The target is a DUF4440 domain-containing protein from Bacilli.

Target sequence: MKPENRESGQFIEVLHPDFKEFGMSGKVYDRSDFECIELHVAEYEISDFQVEHLAEDCRLCTYTLIDHTRHIKTNRTSIWKMHEGDWKLLFHQGTVKQDPY

Starting antibody Fv, with VH and VL each numbered sequentially: VH: QVQLVESGGGVVRPGRSLRLSCAASGFTLRYHEMNWVRQAPGKGLEWVAYINNDGSNKYYRDSVKGRFTISRDDSKNTLYLQMNSLRTEDTAVYYCARESLVELLPGLFYGVMDVWGLGTTVTVSS VL: DIVMTQSPLSLSVTPGEPASISCRSSQSLKDEFGFGLLDWYLQKPGHSPQLLIYLVSNRYSGVPDRFSGSGSGTEYTLKISRVEAEDVGVYYCMQGLQLPPTFGQGTKLEIK

Predicted structure:
Amino acid sequence: MKPENRESGQFIEVLHPDFKEFGMSGKVYDRSDFECIELHVAEYEISDFQVEHLAEDCRLCTYTLIDHTRHIKTNRTSIWKMHEGDWKLLFHQGTVKQDPY
Amino acid sequence: QVQLVESGGGVVRPGRSLRLSCAASGFTLRYHEMNWVRQAPGKGLEWVAYINNDGSNKYYRDSVKGRFTISRDDSKNTLYLQMNSLRTEDTAVYYCARESLVELLPGLFYGVMDVWGLGTTVTVSS
Amino acid sequence: DIVMTQSPLSLSVTPGEPASISCRSSQSLKDEFGFGLLDWYLQKPGHSPQLLIYLVSNRYSGVPDRFSGSGSGTEYTLKISRVEAEDVGVYYCMQGLQLPPTFGQGTKLEIK
Repeated sequence: MKPENRESGQFIEVLHPDFKEFGMSGKVYDRSDFECIELHVAEYEISDFQVEHLAEDCRLCTYTLIDHTRHIKTNRTSIWKMHEGDWKLLFHQGTVKQDPY
Repeated sequence: QVQLVESGGGVVRPGRSLRLSCAASGFTLRYHEMNWVRQAPGKGLEWVAYINNDGSNKYYRDSVKGRFTISRDDSKNTLYLQMNSLRTEDTAVYYCARESLVELLPGLFYGVMDVWGLGTTVTVSS
Repeated sequence: DIVMTQSPLSLSVTPGEPASISCRSSQSLKDEFGFGLLDWYLQKPGHSPQLLIYLVSNRYSGVPDRFSGSGSGTEYTLKISRVEAEDVGVYYCMQGLQLPPTFGQGTKLEIK
């Protein structure tokens, strides 16, 4: 089922032709790398979701993703850009979050 | 070790109320959206109600809207279904089901009902 | 509401033989990103439902690889390459695209 809160700050789009992702390991991915991605069910929690209006055709989304199964927190950054009348994901990056304790 | 256990079912006359409980163990309920799904005797599965993580959003199937209330008490790791004005067509086994997430694309998520409770039976008859 | 129609409603299979269950939706289950939002559940006799396949073709943890799902748009299929005795039960497809989520009527699988 589509989670209502998880879609509120994300535009309903396909990946932009120039899509790029910097993974947590530092590896760089493009659109072709998502053709064979293995999906996994996990206890994910999304928090601190924000959208910044950078331009009429460009949005910056930031949020924290907590994986309660693997005990990993990441800060996530996404850039969405209007392309051919639809919002598309242009860029994504996740950074492992270290709690100060 | 991950488990959901429903309770509070029983036999009641039409127009009465029941409160179902769903106790979670082996995981933290707060992290999950939750559903109630029912199954009438000899029939298929029918979704009843949904509640999000903090309880700010709730949805109901049309036939129970205004009569049933889903709620959660995360301090007790427990989900509830308050059923008022019960009708014979509400007779069913009631399951609670937790949702866990799949990340389809970076930042795009889908919920699946990955853990189901044992079920509690509600019989509404005169 | 999206109507989900399963066929056959009952299936009797010799152990070791394949089985195929169809699920048709009253409208496309593709979301805006091209994902089919269709899941499969198995309810074994006397048990609660268990997740089997999610998003058309992805096996849930612990599900044997003899189970596979396919389909697109309004037509979806669950296949079991070699039926075993433990596969007995009722199979349900479910759409997760729109509220309310809706199930097919179920397909009862039995062993001959």

All structures and effects described here are computed predictions rather than measurements, and real binding may differ.

## Mutant 1: A glycine and two rings

Q: What does VH G111I + VL F33R + VL Y60S do? VH G111, in CDR-H3, makes a backbone hydrogen bond with target M1. VL F33 rests against target I12, E13 and V14, and VL Y60 against target V41.

A: It is predicted to be neutral, so the starting antibody remains the working design. VH I111 and VL S60 make no lasting contact, while VL R33 meets target W80. The antibody shifts, losing contacts with target E43 as CDR-H3 gains others with target F11, E21 and F34. These may cancel out.

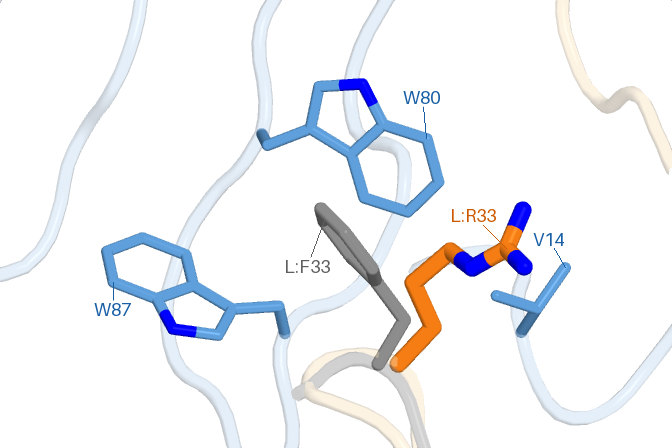
VL F33R near target V14, W80 and W87, with the old binder laid onto the new pose (old side chain gray, new orange, target blue). In every panel, a dashed line is a polar contact in that particular model; a bond that most other predictions lack is treated as absent in the text.

## Mutant 2: The CDR-H3 proline

Q: How does VH N52A + VH P106T + VL N58M fare? VH N52 grazes target E4, VH P106 nestles among target F34, L89 and H92, and VL N58 touches target L39.

A: Predicted affinity decreases. The model cannot place the antibody reliably, leaving the new contacts unknown. Proline restricts the backbone, so threonine may loosen the loop, though the other replacements could contribute.

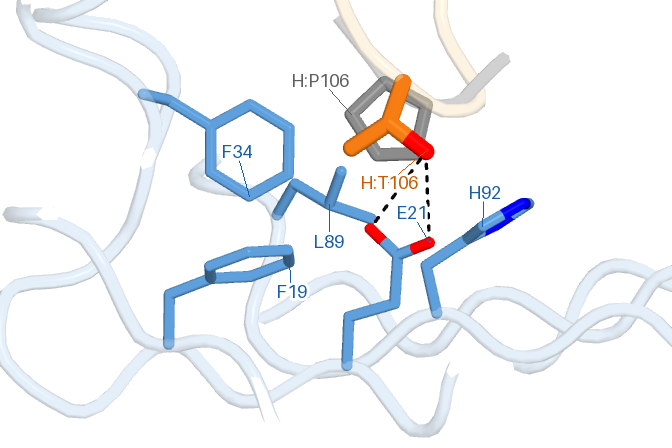
VH P106T beside target F34, L89 and H92.

## Mutant 3: Three aromatic positions

Q: What about VH Y59F + VH F109L + VL F33Y? VH Y59 has no stable target contact. VH F109 lies against target Y44, I46 and L65, and VL F33 against target I12 to V14.

A: This mutant is less likely to bind, by the model, and has no dependable pose. Leucine stays hydrophobic but may not fill the space that a flat ring occupies.

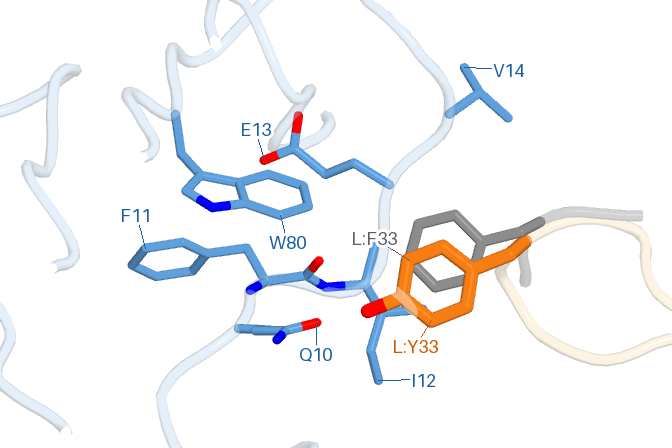
VL F33Y, laid onto the earlier pose, near target I12, E13 and V14.

## Mutant 4: Smaller side chains

Q: What follows from VH L108G + VH F109I + VL F33S? VH L108 has no steady partner, while VH F109 covers the patch around target Y44 and VL F33 covers target I12 to V14.

A: It is predicted to impair binding severely. No clear complex emerges. Removing both rings probably costs hydrophobic contact, and glycine may make CDR-H3 floppier.

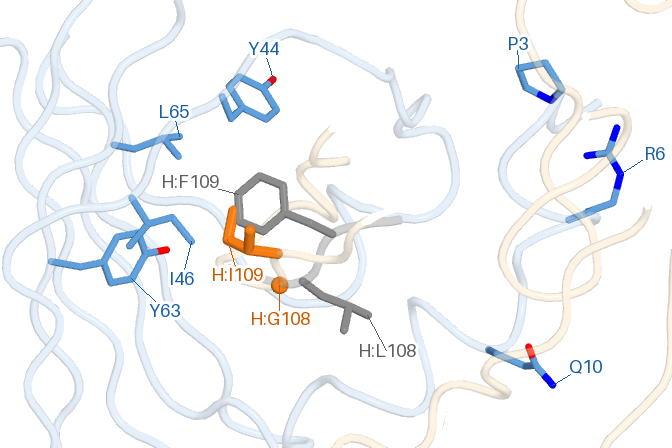
VH L108G + VH F109I with target Y44, I46, Y63 and L65.

## Mutant 5: Loops and framework

Q: Where does VH F109M + VL Y54N + VL P101L lead? VH F109 sits on the target Y44 patch. VL Y54, in the framework, hydrogen-bonds to the backbone of target L39 and leans on target V41. VL P101 touches target M1.

A: The combination is predicted to be deleterious, and its placement is uncertain. Flexible methionine may be a poor substitute for a ring, and asparagine is probably too short to keep the tyrosine's hydrogen bond.

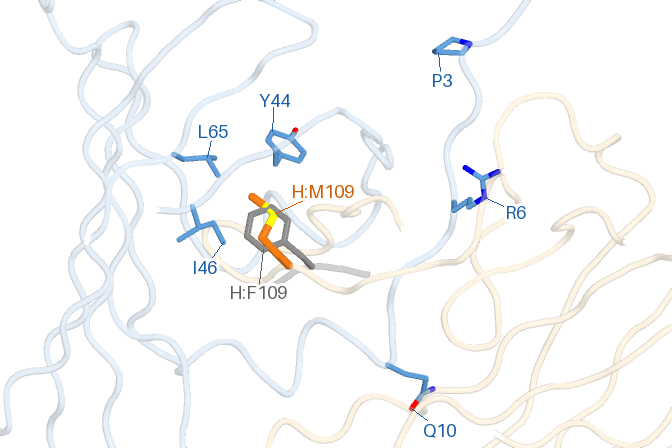
VH F109M near target Y44, I46 and L65.

## Mutant 6: Bulk, charge and a hydroxyl

Q: What happens with VH E33W + L101K + F109Y? VH E33 brushes target P3. VH L101 pairs its backbone with target A42 and, like VH F109, contacts target Y44.

A: Predicted affinity decreases sharply, with no trustworthy pose. A charge and a hydroxyl may be unwelcome on this largely hydrophobic patch. Every replacement of VH F109 so far accompanies a setback, though none is tested alone.

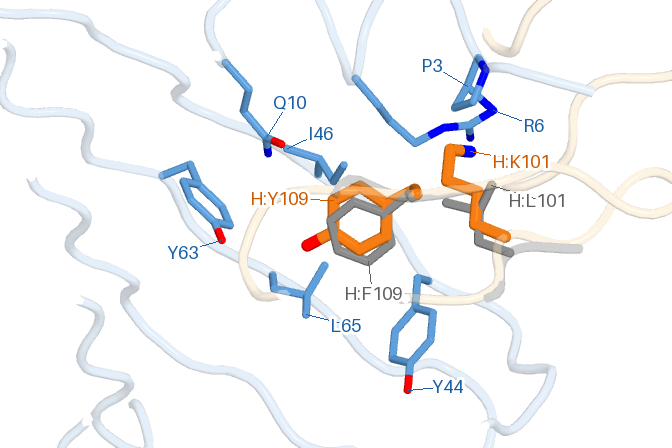
VH L101K + F109Y, laid onto the earlier pose, near target Y44, I46 and L65.

## Mutant 7: Glancing contacts

Q: How does VH E33D + VH S100N + VL P101Y turn out? VH E33 skims target P3, VH S100 skims target V41 to E43, and VL P101 rests on target M1.

A: It is predicted to impair binding. The larger asparagine and tyrosine might crowd their surroundings, but there is no reliable structure to check.

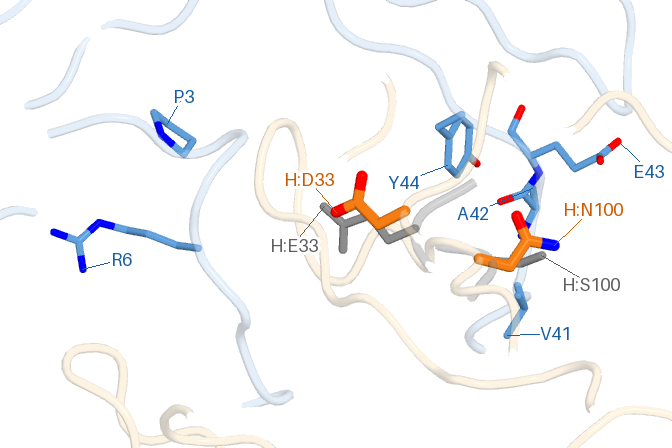
VH E33D + S100N with target P3, V41, A42 and E43.

## Mutant 8: CDR-H3 and CDR-L1

Q: What does VH S100Y + VH L105V + VL F33Q bring? VH S100 lightly touches target V41 to E43, VH L105 contacts target L15, and VL F33 meets target I12 to V14.

A: By the model, this antibody is less likely to bind. Its position is unresolved. Tyrosine may be too bulky, while valine and glutamine offer less hydrophobic surface than their predecessors.

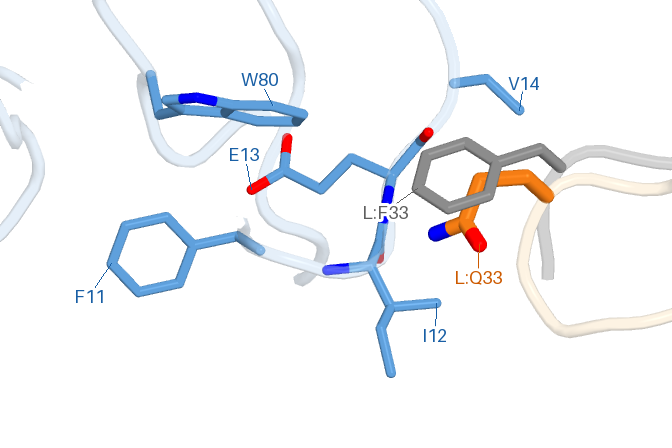
VL F33Q, laid onto the earlier pose, beside target I12, E13 and V14.

## Mutant 9: Rearranging acids

Q: What is the effect of VH N35D + VH D114Y + VL E32D? VH N35 grazes target M1, VH D114 grazes target V41, and VL E32 forms a salt bridge with target K2.

A: It is predicted to be strongly deleterious, and no convincing complex forms. The shorter VL D32 may miss the lysine, and the VH replacements could disturb the base of CDR-H3.

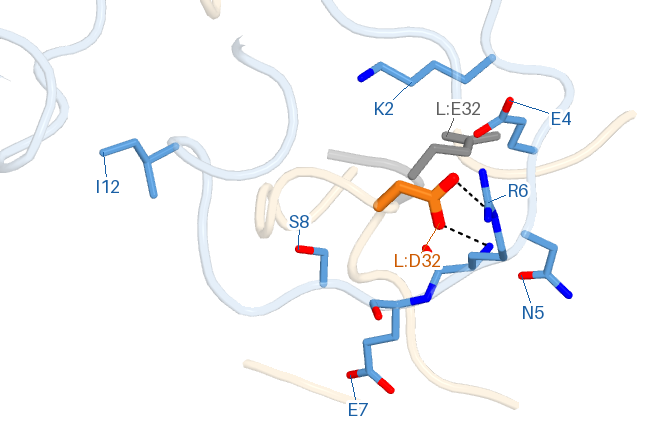
VL E32D near target K2, E4 and R6.

## Mutant 10: One ring in, one out

Q: What about VH E33Q + L101F + Y110N? VH E33 brushes target P3, and VH L101 contacts target A42 and Y44. VH Y110 lies against target M1 and hydrogen-bonds to its backbone.

A: The mutant is far less likely to bind, by the model. With no settled pose the cause is unclear, although losing the tyrosine may remove support for CDR-H3.

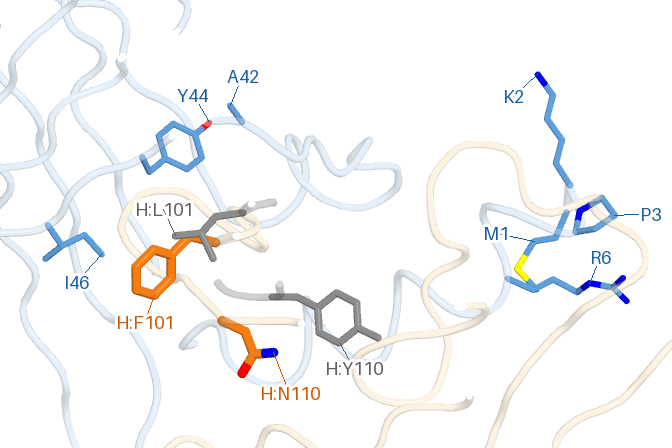
VH L101F + Y110N with target M1, A42 and Y44.

## Mutant 11: Three CDR-H3 positions

Q: How does VH E99I + L101F + L104F fare? VH E99 touches target M1, VH L101 contacts target A42 and Y44, and VH L104 only just reaches target L39.

A: Predicted affinity increases greatly, and this becomes the working design. VH F104 presses against target F11 and L39, VH F101 keeps the leucine's contacts, and VH I99 has no steady partner. The pose shifts, bringing VH N53 to target E45, VH P106 to target E21 and VH L108 to target W80. Losses include the salt bridge from VH R98 to target E43 and the hydrogen bond from VH G107 to target Y63.

Fuller hydrophobic packing plausibly outweighs those losses, though no single replacement can be credited. VH L101F also appears in mutant 10, so its companions evidently matter.

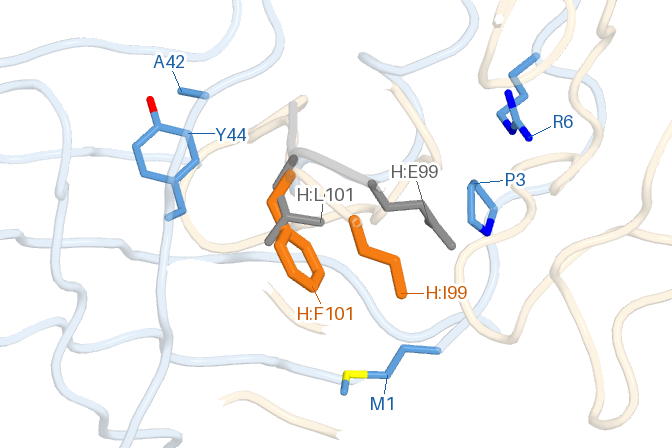
VH E99I + L101F with target M1, A42 and Y44.

## Mutant 12: The CDR-H1 histidine

Q: What does VH H32Y + VH K58I + VL L99T do to the new working design? VH H32 lies against target E43 and hydrogen-bonds to it. The other two make no consistent target contact.

A: It is predicted to impair binding severely, leaving no reliable pose. Tyrosine may be too long to reproduce the histidine's bond, though indirect effects from the other sites are possible.

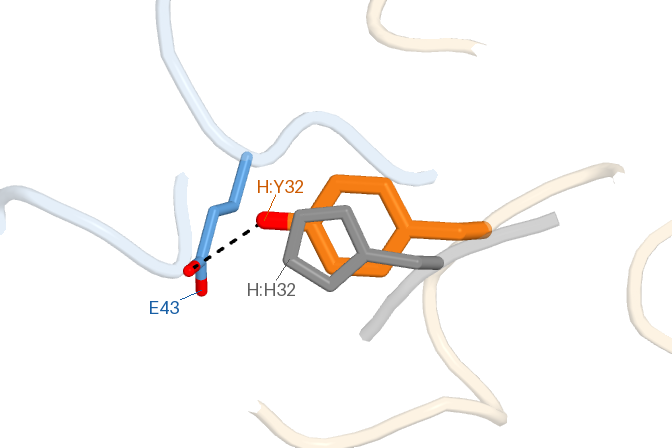
VH H32Y beside target E43.

## Mutant 13: Resizing side chains

Q: What follows from VH H32K + F101G + F104W? VH H32 bonds to target E43, VH F101 contacts target A42 and Y44, and VH F104 meets target F11 and L39.

A: Predicted affinity decreases steeply, and the model cannot settle on a complex. Glycine leaves no side chain to cover target Y44, tryptophan may overfill its site, and lysine may not match histidine's geometry.

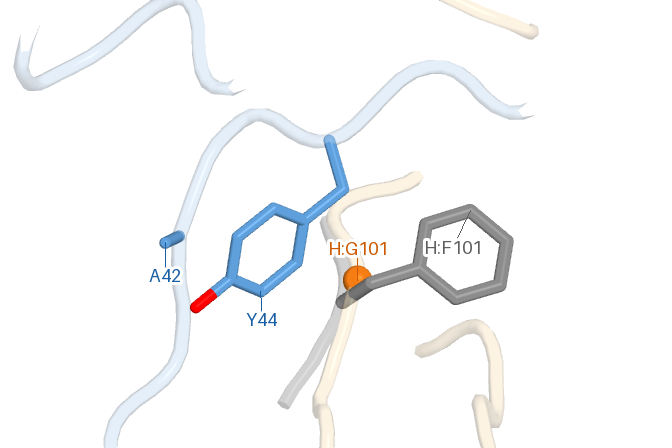
VH F101G beside target A42 and Y44.

## Mutant 14: Along CDR-H3

Q: What happens with VH S100P + E103F + F109L? VH S100 skims target V41 and A42, VH E103 forms a salt bridge with target R76, and VH F109 contacts target Y44, I46, Y63 and L65.

A: The set is predicted to be highly deleterious. No pose is dependable, but each replacement is suspect: proline may distort the loop, phenylalanine cannot form the salt bridge, and leucine again replaces a well-packed ring.

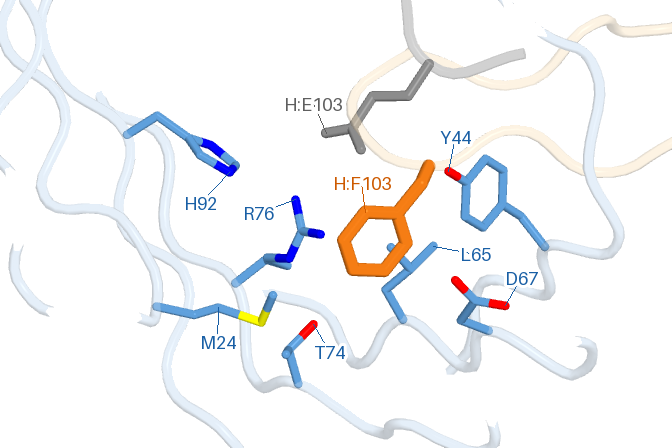
VH E103F, laid onto the earlier pose, near target Y44, R76 and H92.

## Mutant 15: Acid to amide

Q: Where does VH E103Q + VH L105F + VL F35V lead? VH E103 pairs with target R76. VH L105 touches target F11, V14 and L15, and VL F35 covers target F11 and V14.

A: By the model, it is much less likely to bind. VH Q103 loses the salt bridge and rests on target Y44. VH F105 reaches target F11, L15, F34 and L89, but VH P106 loses target E21 and F34. VL V35 only grazes target V14, and VL F33 leaves it for target W87. The new contacts apparently cannot repay the lost charge pair and disturbed packing.

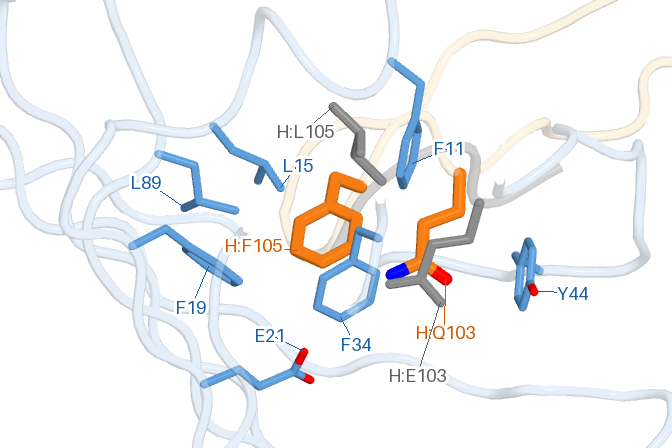
VH E103Q + L105F among target F11, L15, F34, Y44 and L89.

## Mutant 16: Around the rim

Q: What does VH R30S + VL V56I + VL L97A bring? VH R30, in CDR-H1, forms a salt bridge with target E45. Neither VL residue has a steady target contact.

A: It is predicted to improve binding and becomes the working design. VH S30 merely brushes target E45, VL I56 grazes target Q10, and VL A97 still has no partner. Nearby, VL L55 now settles against target F11. That added packing may explain the gain, and the rim salt bridge seems dispensable, but the replacements' separate effects are unknown.

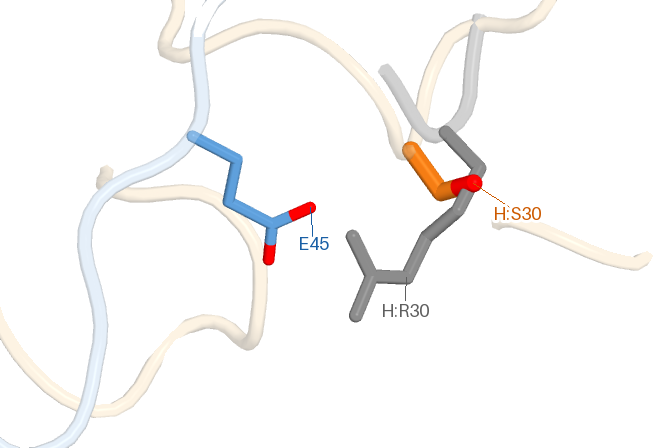
VH R30S beside target E45.

## Mutant 17: An arginine in CDR-H3

Q: How does VH F27V + F101R + L108I turn out? VH F27 grazes target E43, VH F101 contacts target A42 and Y44, and VH L108 leans on target W80.

A: Predicted affinity decreases. All three positions keep their contacts, VH R101 adds a hydrogen bond to the backbone of target Y44, and VH R98 regains its salt bridge with target E43. However, VH N53 loses target E45 and VL L55 loses target F11. The contacts alone do not settle why, but partly burying a charge may cost more than the new bonds return.

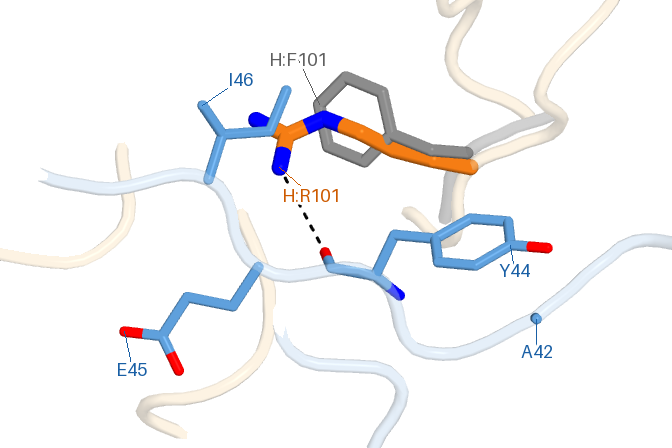
VH F101R near target A42, Y44, E45 and I46.

## What the predictions favor

The best design overall is mutant 16, carrying VH R30S + E99I + L101F + L104F and VL V56I + L97A. By the model, it is far more likely to bind than the starting antibody.

Its sequence: VH: QVQLVESGGGVVRPGRSLRLSCAASGFTLSYHEMNWVRQAPGKGLEWVAYINNDGSNKYYRDSVKGRFTISRDDSKNTLYLQMNSLRTEDTAVYYCARISFVEFLPGLFYGVMDVWGLGTTVTVSS VL: DIVMTQSPLSLSVTPGEPASISCRSSQSLKDEFGFGLLDWYLQKPGHSPQLLIYLISNRYSGVPDRFSGSGSGTEYTLKISRVEAEDVGVYYCMQGAQLPPTFGQGTKLEIK

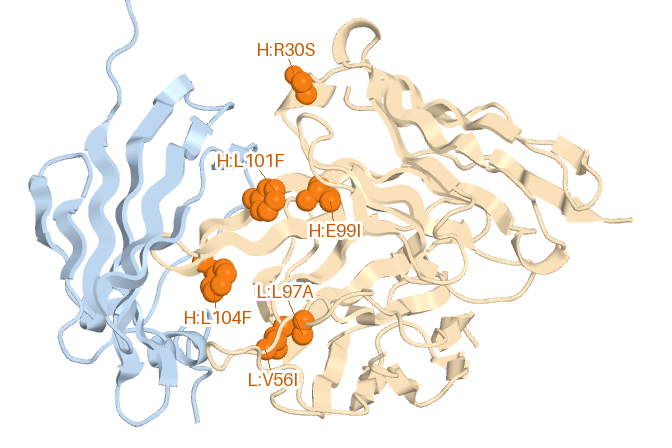
The final complex, with the target pale blue, the binder pale orange and side chains that differ from the start as orange spheres.

The predictions favor a largely hydrophobic CDR-H3, with phenylalanines at VH 101 against target Y44, VH 104 against target F11 and L39, and VH 109 against target Y44, I46, Y63 and L65. VH V102, L105, P106 and L108 fill in around them. VL F33, F35 and L55 extend the packing over target F11, V14 and W80, while VL Y54 holds target L39 and V41.

They also favor keeping a few polar anchors: an acid at VH 103 for target R76, histidine at VH 32 for target E43, and the backbone bond from VH 101 to target A42. The salt bridge to target E45 and the contacts with the target's N-terminus appear expendable.

Because replacements come in groups, advice on any one position is an inference. Still, the predictions argue against replacing VH F109 or P106, placing glycine or a positive charge at VH 101, enlarging VH S100, or neutralizing VH E103.